Side-chain substitutions in a minibinder against an archaeal Sm domain-containing protein

The surface covered by the binder comprised the last β-strand of the target, parts of the neighbouring strands and loops, and a helix near the N-terminus. The target was an Sm domain-containing protein from Candidatus Lokiarchaeota, and the binder was a 78-residue minibinder. Binding was never measured; all structures and outcomes described here were computed predictions.

Target sequence: MPPSHDPIATLGTSLGKQVIIKCKRHKTFTGILKSFNTHLNVLLEDVSYAFFERSTEEENAALIEKSENFDRIVLRGDSIVFIGLK

Starting binder sequence: MSSYENLPEYERKRLERAEKIKEIVREKLEKLGVKPKNMKAEILPDGYVAVTFRYEGYTAIIYLPPDEKRLKDEDFLQ

Here is the predicted structure of the unmutated complex.
Amino acid sequence: MPPSHDPIATLGTSLGKQVIIKCKRHKTFTGILKSFNTHLNVLLEDVSYAFFERSTEEENAALIEKSENFDRIVLRGDSIVFIGLK
Amino acid sequence: MSSYENLPEYERKRLERAEKIKEIVREKLEKLGVKPKNMKAEILPDGYVAVTFRYEGYTAIIYLPPDEKRLKDEDFLQ
């Protein structure tokens, strides 16, 4: 659906649905949108979290992609780059 | 709209600004490894810009505030 002028109303259309959230620092979360507040702090359930870490402790080491799973996670609104809706 | 020449100047300028913002956002998303499809930008009545695009089967949206020129890399890469 086209977006409304209100990001809160737009996000509400996806409650209970799977969303993808791209955060700063190449972090990506996929999960079920459970709740959110007016500051766009978001509660996700059944979360798949993808991120990058250096392969060694050296600062110039190659980055490798890792993933983790969480039952629940809260994302702060100020860390979110975009939210993808289905 | 195939040509903006049939619009009042204020609408033409709004469309031109929206197109510039769209391309800036595309560049920053590509730095994150995101290849947006069907990207559109619309300047809303309150001055916010809504940027929408398709990404991996999702419809993504970014809202940019009117008084904040927050098109810096740190809004996307930090």

In the starting design, the third strand of the binder ran beside the last strand of the target, with a backbone hydrogen bond between binder Thr59 and target Leu85. Binder Leu29, Val34, Phe53, Tyr55, Ala60 and Ile62 surrounded target Phe82, while binder Leu32 and Phe76 lay against target Val81. Binder Tyr63 reached Pro7 and Thr10 on the target helix. Each variant was built on, and compared with, the best design so far.

1. The variant carrying V34S and E74T was expected to be a weaker binder. Both positions lay in binder loops, where Val34 had rested against target Lys22 and Phe82, and Glu74 had only grazed target Lys24. The variant could not be placed reliably on the target. Exchanging a nonpolar neighbour of Phe82 for a hydroxyl was a plausible cause, although the substitutions were not separated.

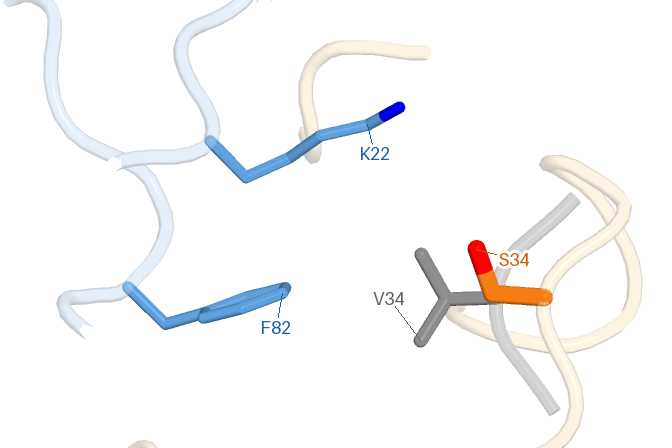
V34S overlaid on the earlier design's pose near target Lys22 and Phe82, with the old side chain gray, the new one orange and target residues blue. Throughout, dashed lines are the polar contacts of just the one model drawn; the text goes by what most predictions agree on, which may be fewer bonds.

2. A60Q together with E74Q gave a weaker predicted binder. Ala60, on the binder's third strand, had set its methyl group against target Phe82, whereas Glu74 was peripheral. No dependable model of the complex emerged. Glutamine may have been too long and polar for the space beside the ring, but a contribution from position 74 could not be excluded.

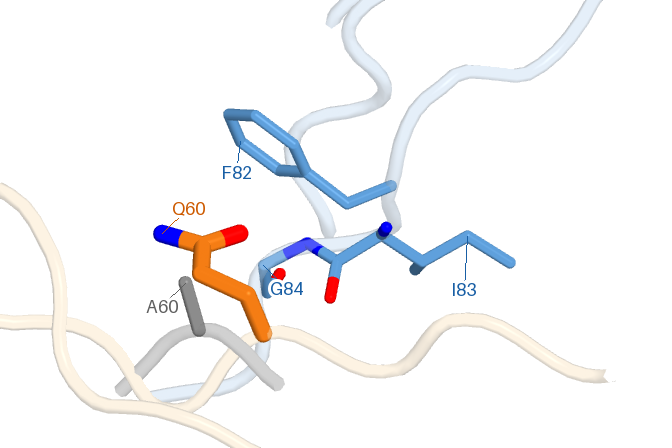
A60Q beside target Phe82, Ile83 and Gly84.

3. With K31A and F53A, the design was expected to bind more weakly. Lys31, on the binder's first helix, had scarcely reached target His26, while Phe53, on its second strand, had pressed against target Phe82. The variant's binding position was uncertain. Of the two changes, loss of the contact between aromatic side chains seemed the likelier explanation.

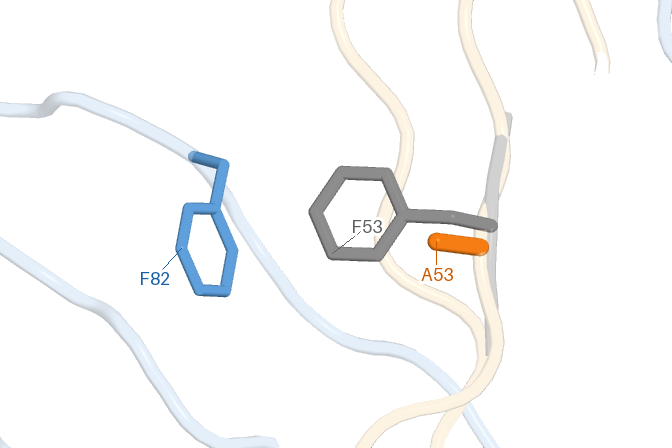
F53A beside target Phe82.

4. Y55W left the expected binding strength about the same, and the starting design was retained. On the binder's second strand, tryptophan kept the tyrosine's contacts with target Ile20 and Phe82 and added Lys22. The binder also shifted. Among other changes, its Arg70 gained a hydrogen bond to the backbone of target Ile80, while its Tyr63 lost one to target Thr10. Gains and losses may have cancelled.

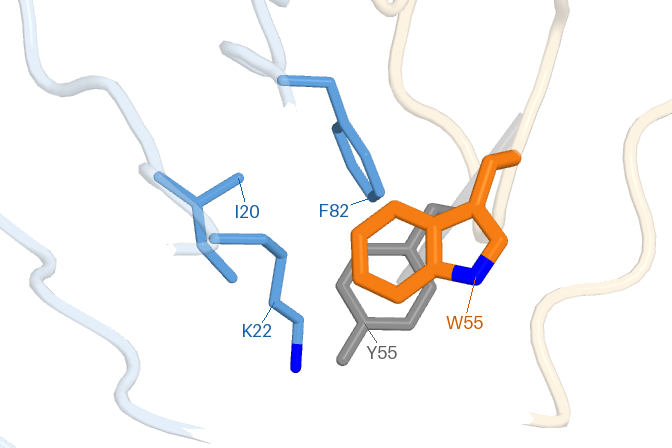
Y55W with target Ile20, Lys22 and Phe82.

5. Combining F53L with L77A was expected to produce a much weaker binder. Binder Phe53 had contacted target Phe82, whereas Leu77, in the binder's terminal loop, had no consistent partner on the target. No convincing bound arrangement was found. Leucine preserved the hydrophobicity of position 53 but not its flat ring, suggesting that shape mattered, though shortening Leu77 may also have contributed.

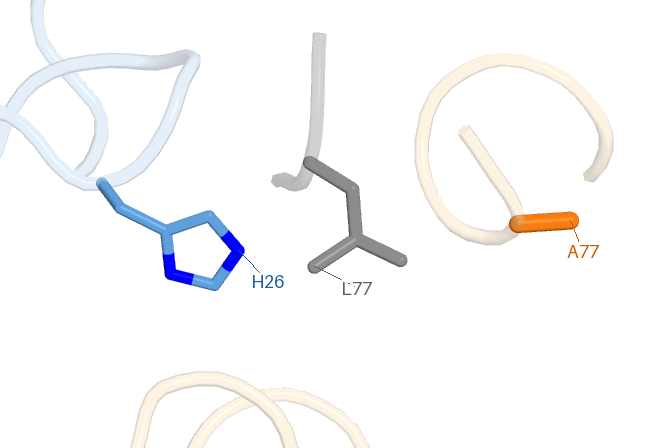
L77A overlaid on the earlier design's pose near target His26.

6. The pair L32V and A60I was predicted to weaken binding. Leu32, on the binder's first helix, had covered target Val81, and binder Ala60 had adjoined target Phe82. The new contacts could not be assigned with confidence. Valine might have fallen short of Val81 or suited the helix poorly, and the branched isoleucine might have crowded Phe82.

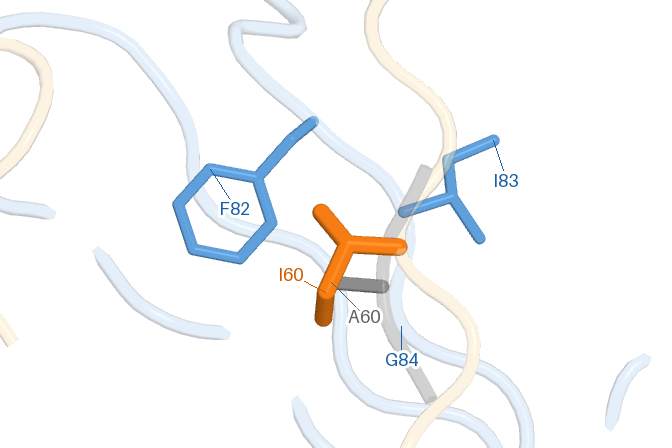
A60I beside target Phe82, Ile83 and Gly84.

7. The I61F variant was expected to be a stronger binder and became the best design so far. On the binder's third strand, isoleucine had only brushed target Thr10 and Ile83. Phenylalanine lay against target Leu11, Ile83 and Leu85, and its backbone formed a hydrogen bond with that of Ile83. Better filling of this hydrophobic patch and longer strand pairing apparently outweighed the lost contacts of binder Tyr55 with target Ile20 and binder Tyr63 with target Thr10.

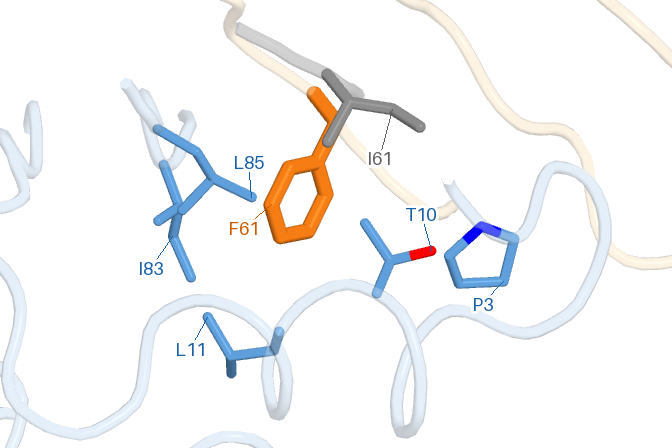
I61F among target Pro3, Thr10, Leu11, Ile83 and Leu85.

8. F53A, introduced alone into the Phe61 design, was expected to give a much weaker binder. The substitution removed the ring that had met target Phe82, and the complex could no longer be modelled reliably. This variant isolated the importance of binder Phe53. Alanine probably left a cavity beside Phe82 and may also have loosened the binder's own core.

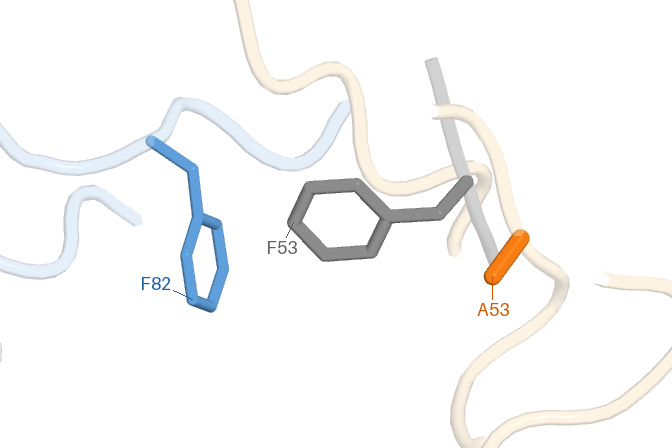
F53A shown with target Phe82.

9. Weaker binding was predicted for L29A. Leucine had extended from the binder's first helix to target Phe82, but alanine made no lasting contact with the target. A methyl group was presumably too short to span that distance, leaving one side of the target ring less well covered.

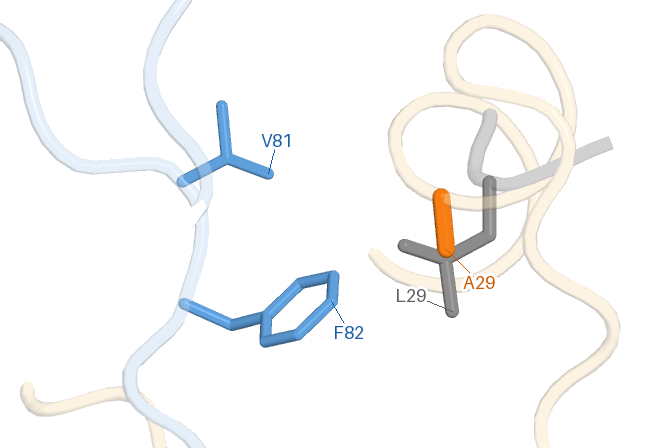
L29A near target Val81 and Phe82.

10. The D75N variant was expected to be a comparable binder and was not carried forward. Asp75, in the binder's terminal loop, had made only glancing contact with target Lys24 and Arg25. Asparagine had no persistent contact, while binder Leu77 settled against target Val81. Although both of the aspartate's target neighbours were basic, its negative charge seemed to contribute little.

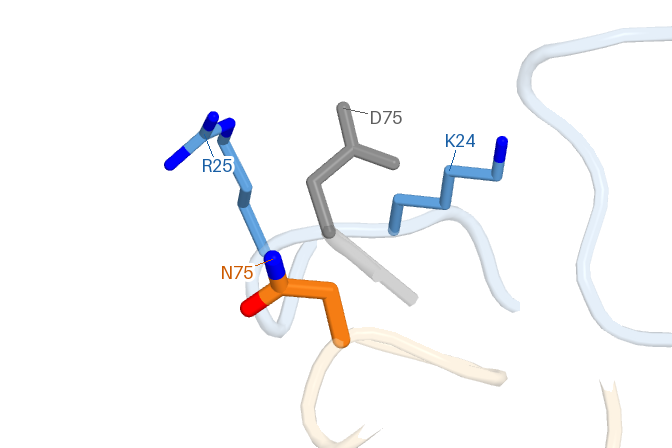
D75N near target Lys24 and Arg25.

11. Together, L29F and Y55Q yielded a much weaker predicted binder. Both original side chains had bordered target Phe82, and the variant had no trustworthy placement on the target. The larger phenylalanine may have overfilled one side of the pocket, or glutamine may have removed a necessary aromatic wall from another. The result did not distinguish these possibilities.

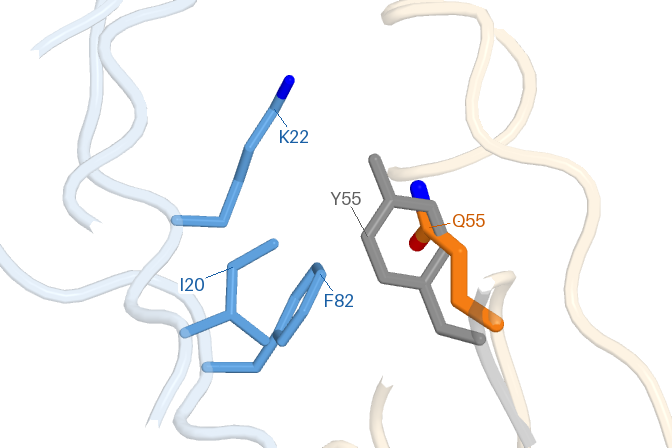
Y55Q overlaid on the earlier design's pose with target Ile20, Lys22 and Phe82.

12. A design bearing P45K and F61V was expected to be a weaker binder. Binder loop position 45 made no sustained target contact before or after. Val61 only skimmed target Ile83, giving up the phenylalanine's hydrophobic packing and backbone hydrogen bond. These losses probably accounted for the decline, despite renewed contacts of binder Val34 with target Lys22 and binder Tyr55 with target Ile20, although removing the proline could also have mattered.

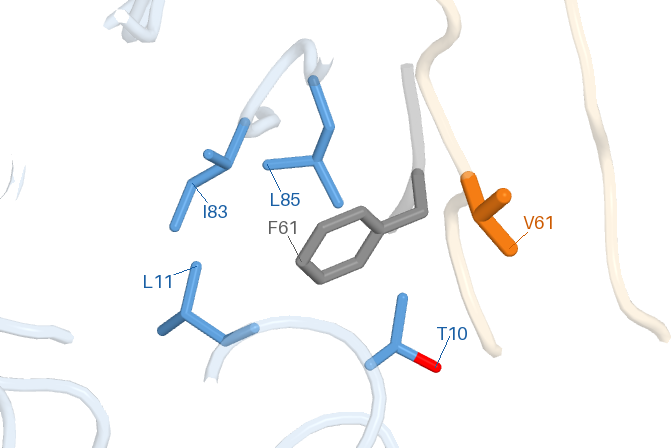
F61V among target Thr10, Leu11, Ile83 and Leu85.

13. V34Y combined with F61L was expected to make a stronger binder, and both substitutions were carried forward. In the binder loop, Tyr34 kept the valine's contact with target Phe82 and added Lys22, whose aliphatic stem can lie against a ring. Leu61 preserved the backbone hydrogen bond to target Ile83 but now packed against Pro7 instead of Leu11, Ile83 and Leu85. Binder Tyr63 and Leu77 picked up target Leu40 and Val81, respectively, while binder Tyr58 lost target Val19. Neither substitution could be credited alone.

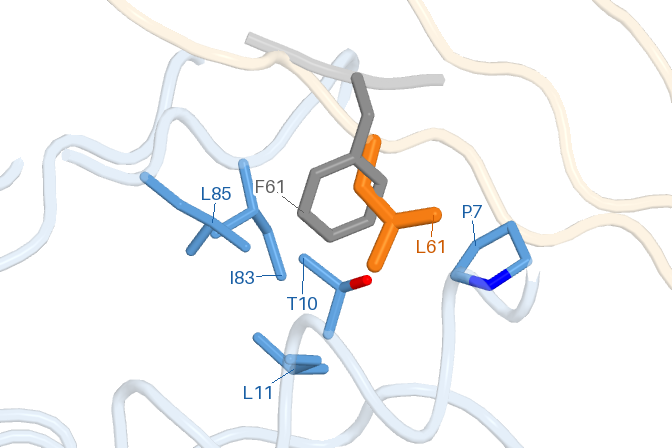
F61L among target Pro7, Thr10, Leu11, Ile83 and Leu85.

14. With A60R, the design was expected to be a much weaker binder. The alanine adjoining target Phe82 gave way to a long, charged side chain, and no credible complex was obtained. Taken with the earlier glutamine and isoleucine variants, this suggested that position 60 had little room for a larger residue, whether polar or hydrophobic.

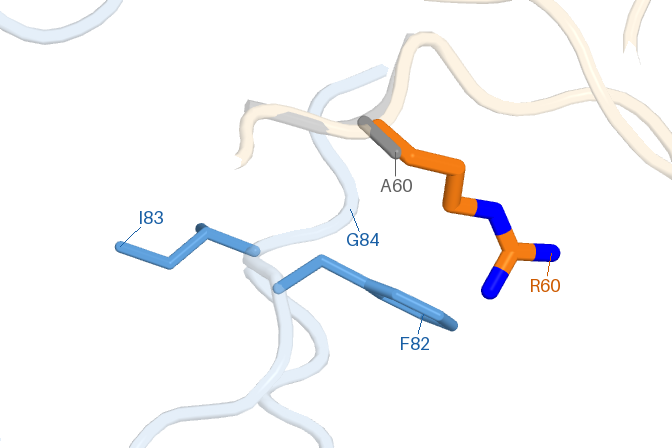
A60R beside target Phe82, Ile83 and Gly84.

15. Predicted binding was essentially unchanged by L29I, so leucine was kept. Whereas binder Leu29 had sat against target Phe82, isoleucine made only light contact with Val81 and Phe82. Given the decline with alanine, hydrophobic bulk appeared to matter more here than an exact fit to the ring.

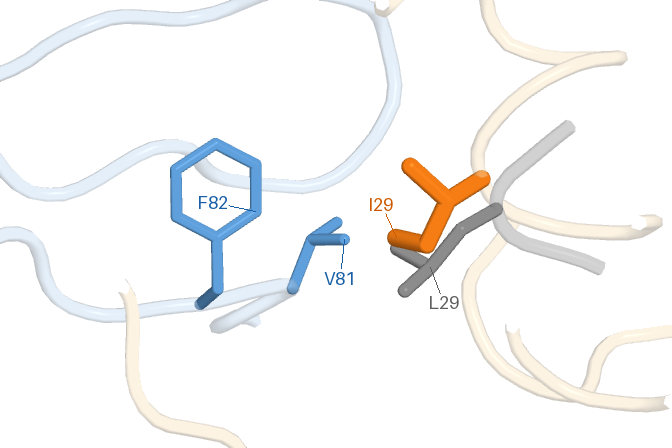
L29I near target Val81 and Phe82.

16. The F53M substitution was expected to result in a much weaker binder. Methionine still contacted target Phe82, as phenylalanine had, and the only loss elsewhere was between binder Leu77 and target Val81. The contacts did not explain so large an effect. As with leucine and alanine, the absence of a rigid aromatic ring may have been responsible.

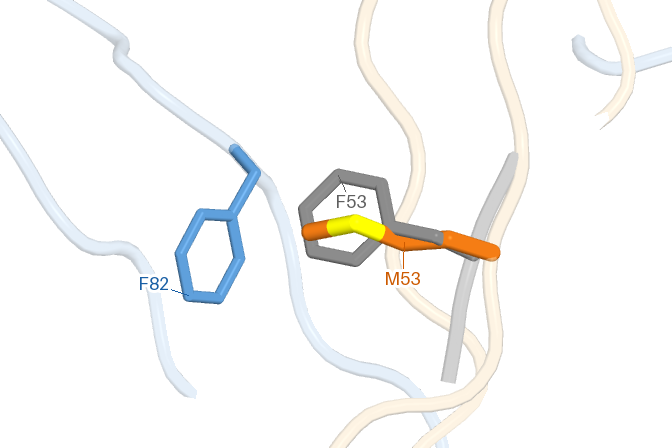
F53M beside target Phe82.

17. For Y55D, the prediction was a much weaker binder. Binder Tyr55 had flanked target Phe82, and the variant's position on the target could not be established. Aspartate would have replaced a broad ring with a small charged group at a hydrophobic site. Any attraction to nearby target Lys22 was apparently insufficient to compensate.

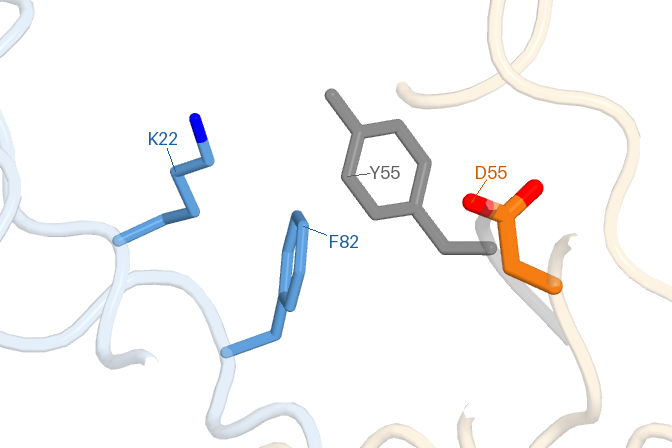
Y55D with target Lys22 and Phe82.

18. The variant with Y55W and I62M was expected to be a stronger binder, and both substitutions were kept. Each position maintained contact with target Phe82, while Trp55 added target Lys22 and Met62, on the binder's third strand, added target Val81. The broader indole and the longer, flexible methionine plausibly enclosed this patch more completely. Y55W alone had been neutral, but in the starting design, so the gain could not be assigned to I62M alone.

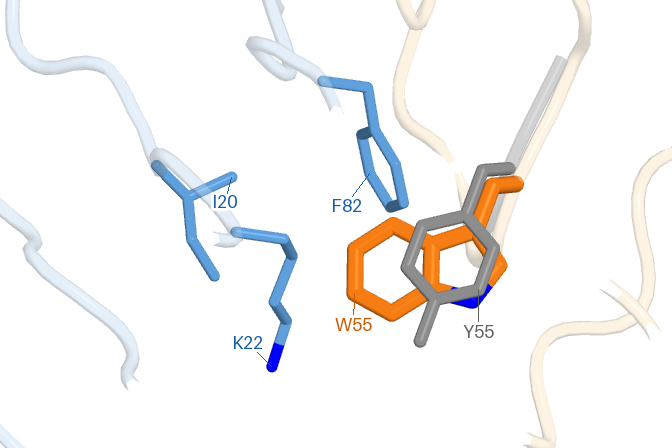
Y55W shown with target Ile20, Lys22 and Phe82.

The best design overall was variant 18, which differed from the start by V34Y, Y55W, I61L and I62M. It was expected to be a much stronger binder than the starting design, and its interface was modelled with confidence.

Final binder sequence: MSSYENLPEYERKRLERAEKIKEIVREKLEKLGYKPKNMKAEILPDGYVAVTFRWEGYTALMYLPPDEKRLKDEDFLQ

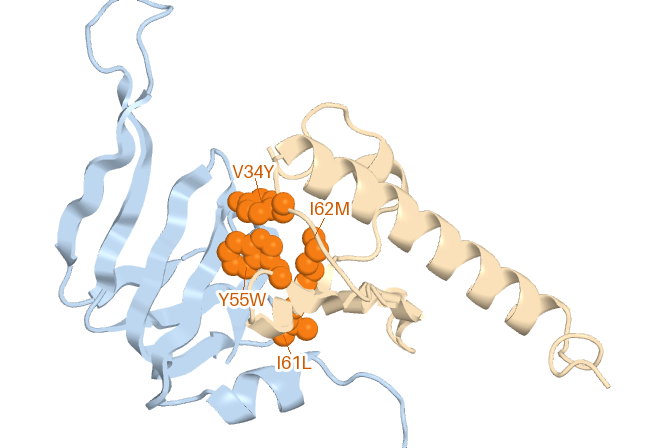
The final complex, with the target pale blue, the binder pale orange and side chains that differ from the start as orange spheres.

The predictions favoured, above all, a hydrophobic and aromatic pocket around target Phe82. Within the binder, this meant phenylalanine at position 53, a residue as small as alanine at 60, and leucine or isoleucine at 29. Aromatic residues at 34 and 55 extended the pocket to target Lys22, while binder Met62 and Leu77 covered target Val81.

They also favoured pairing with the target's last strand, through backbone hydrogen bonds from binder positions 59 and 61 to target Leu85 and Ile83. Position 61 was best served by phenylalanine or leucine rather than β-branched isoleucine or valine. In the final model, binder Leu61 met Pro7 and Leu11 on the target helix, binder Tyr63 covered target Pro7, Ile8 and Leu40, and binder Tyr58 lay against target Ile20 and the C-terminal residues.

The changes to avoid, on these predictions, were non-aromatic residues at binder position 53, larger side chains at 60, polar or charged replacements for the ring at 55, and truncation at 29. Removing the peripheral charge at position 75 made no appreciable predicted difference.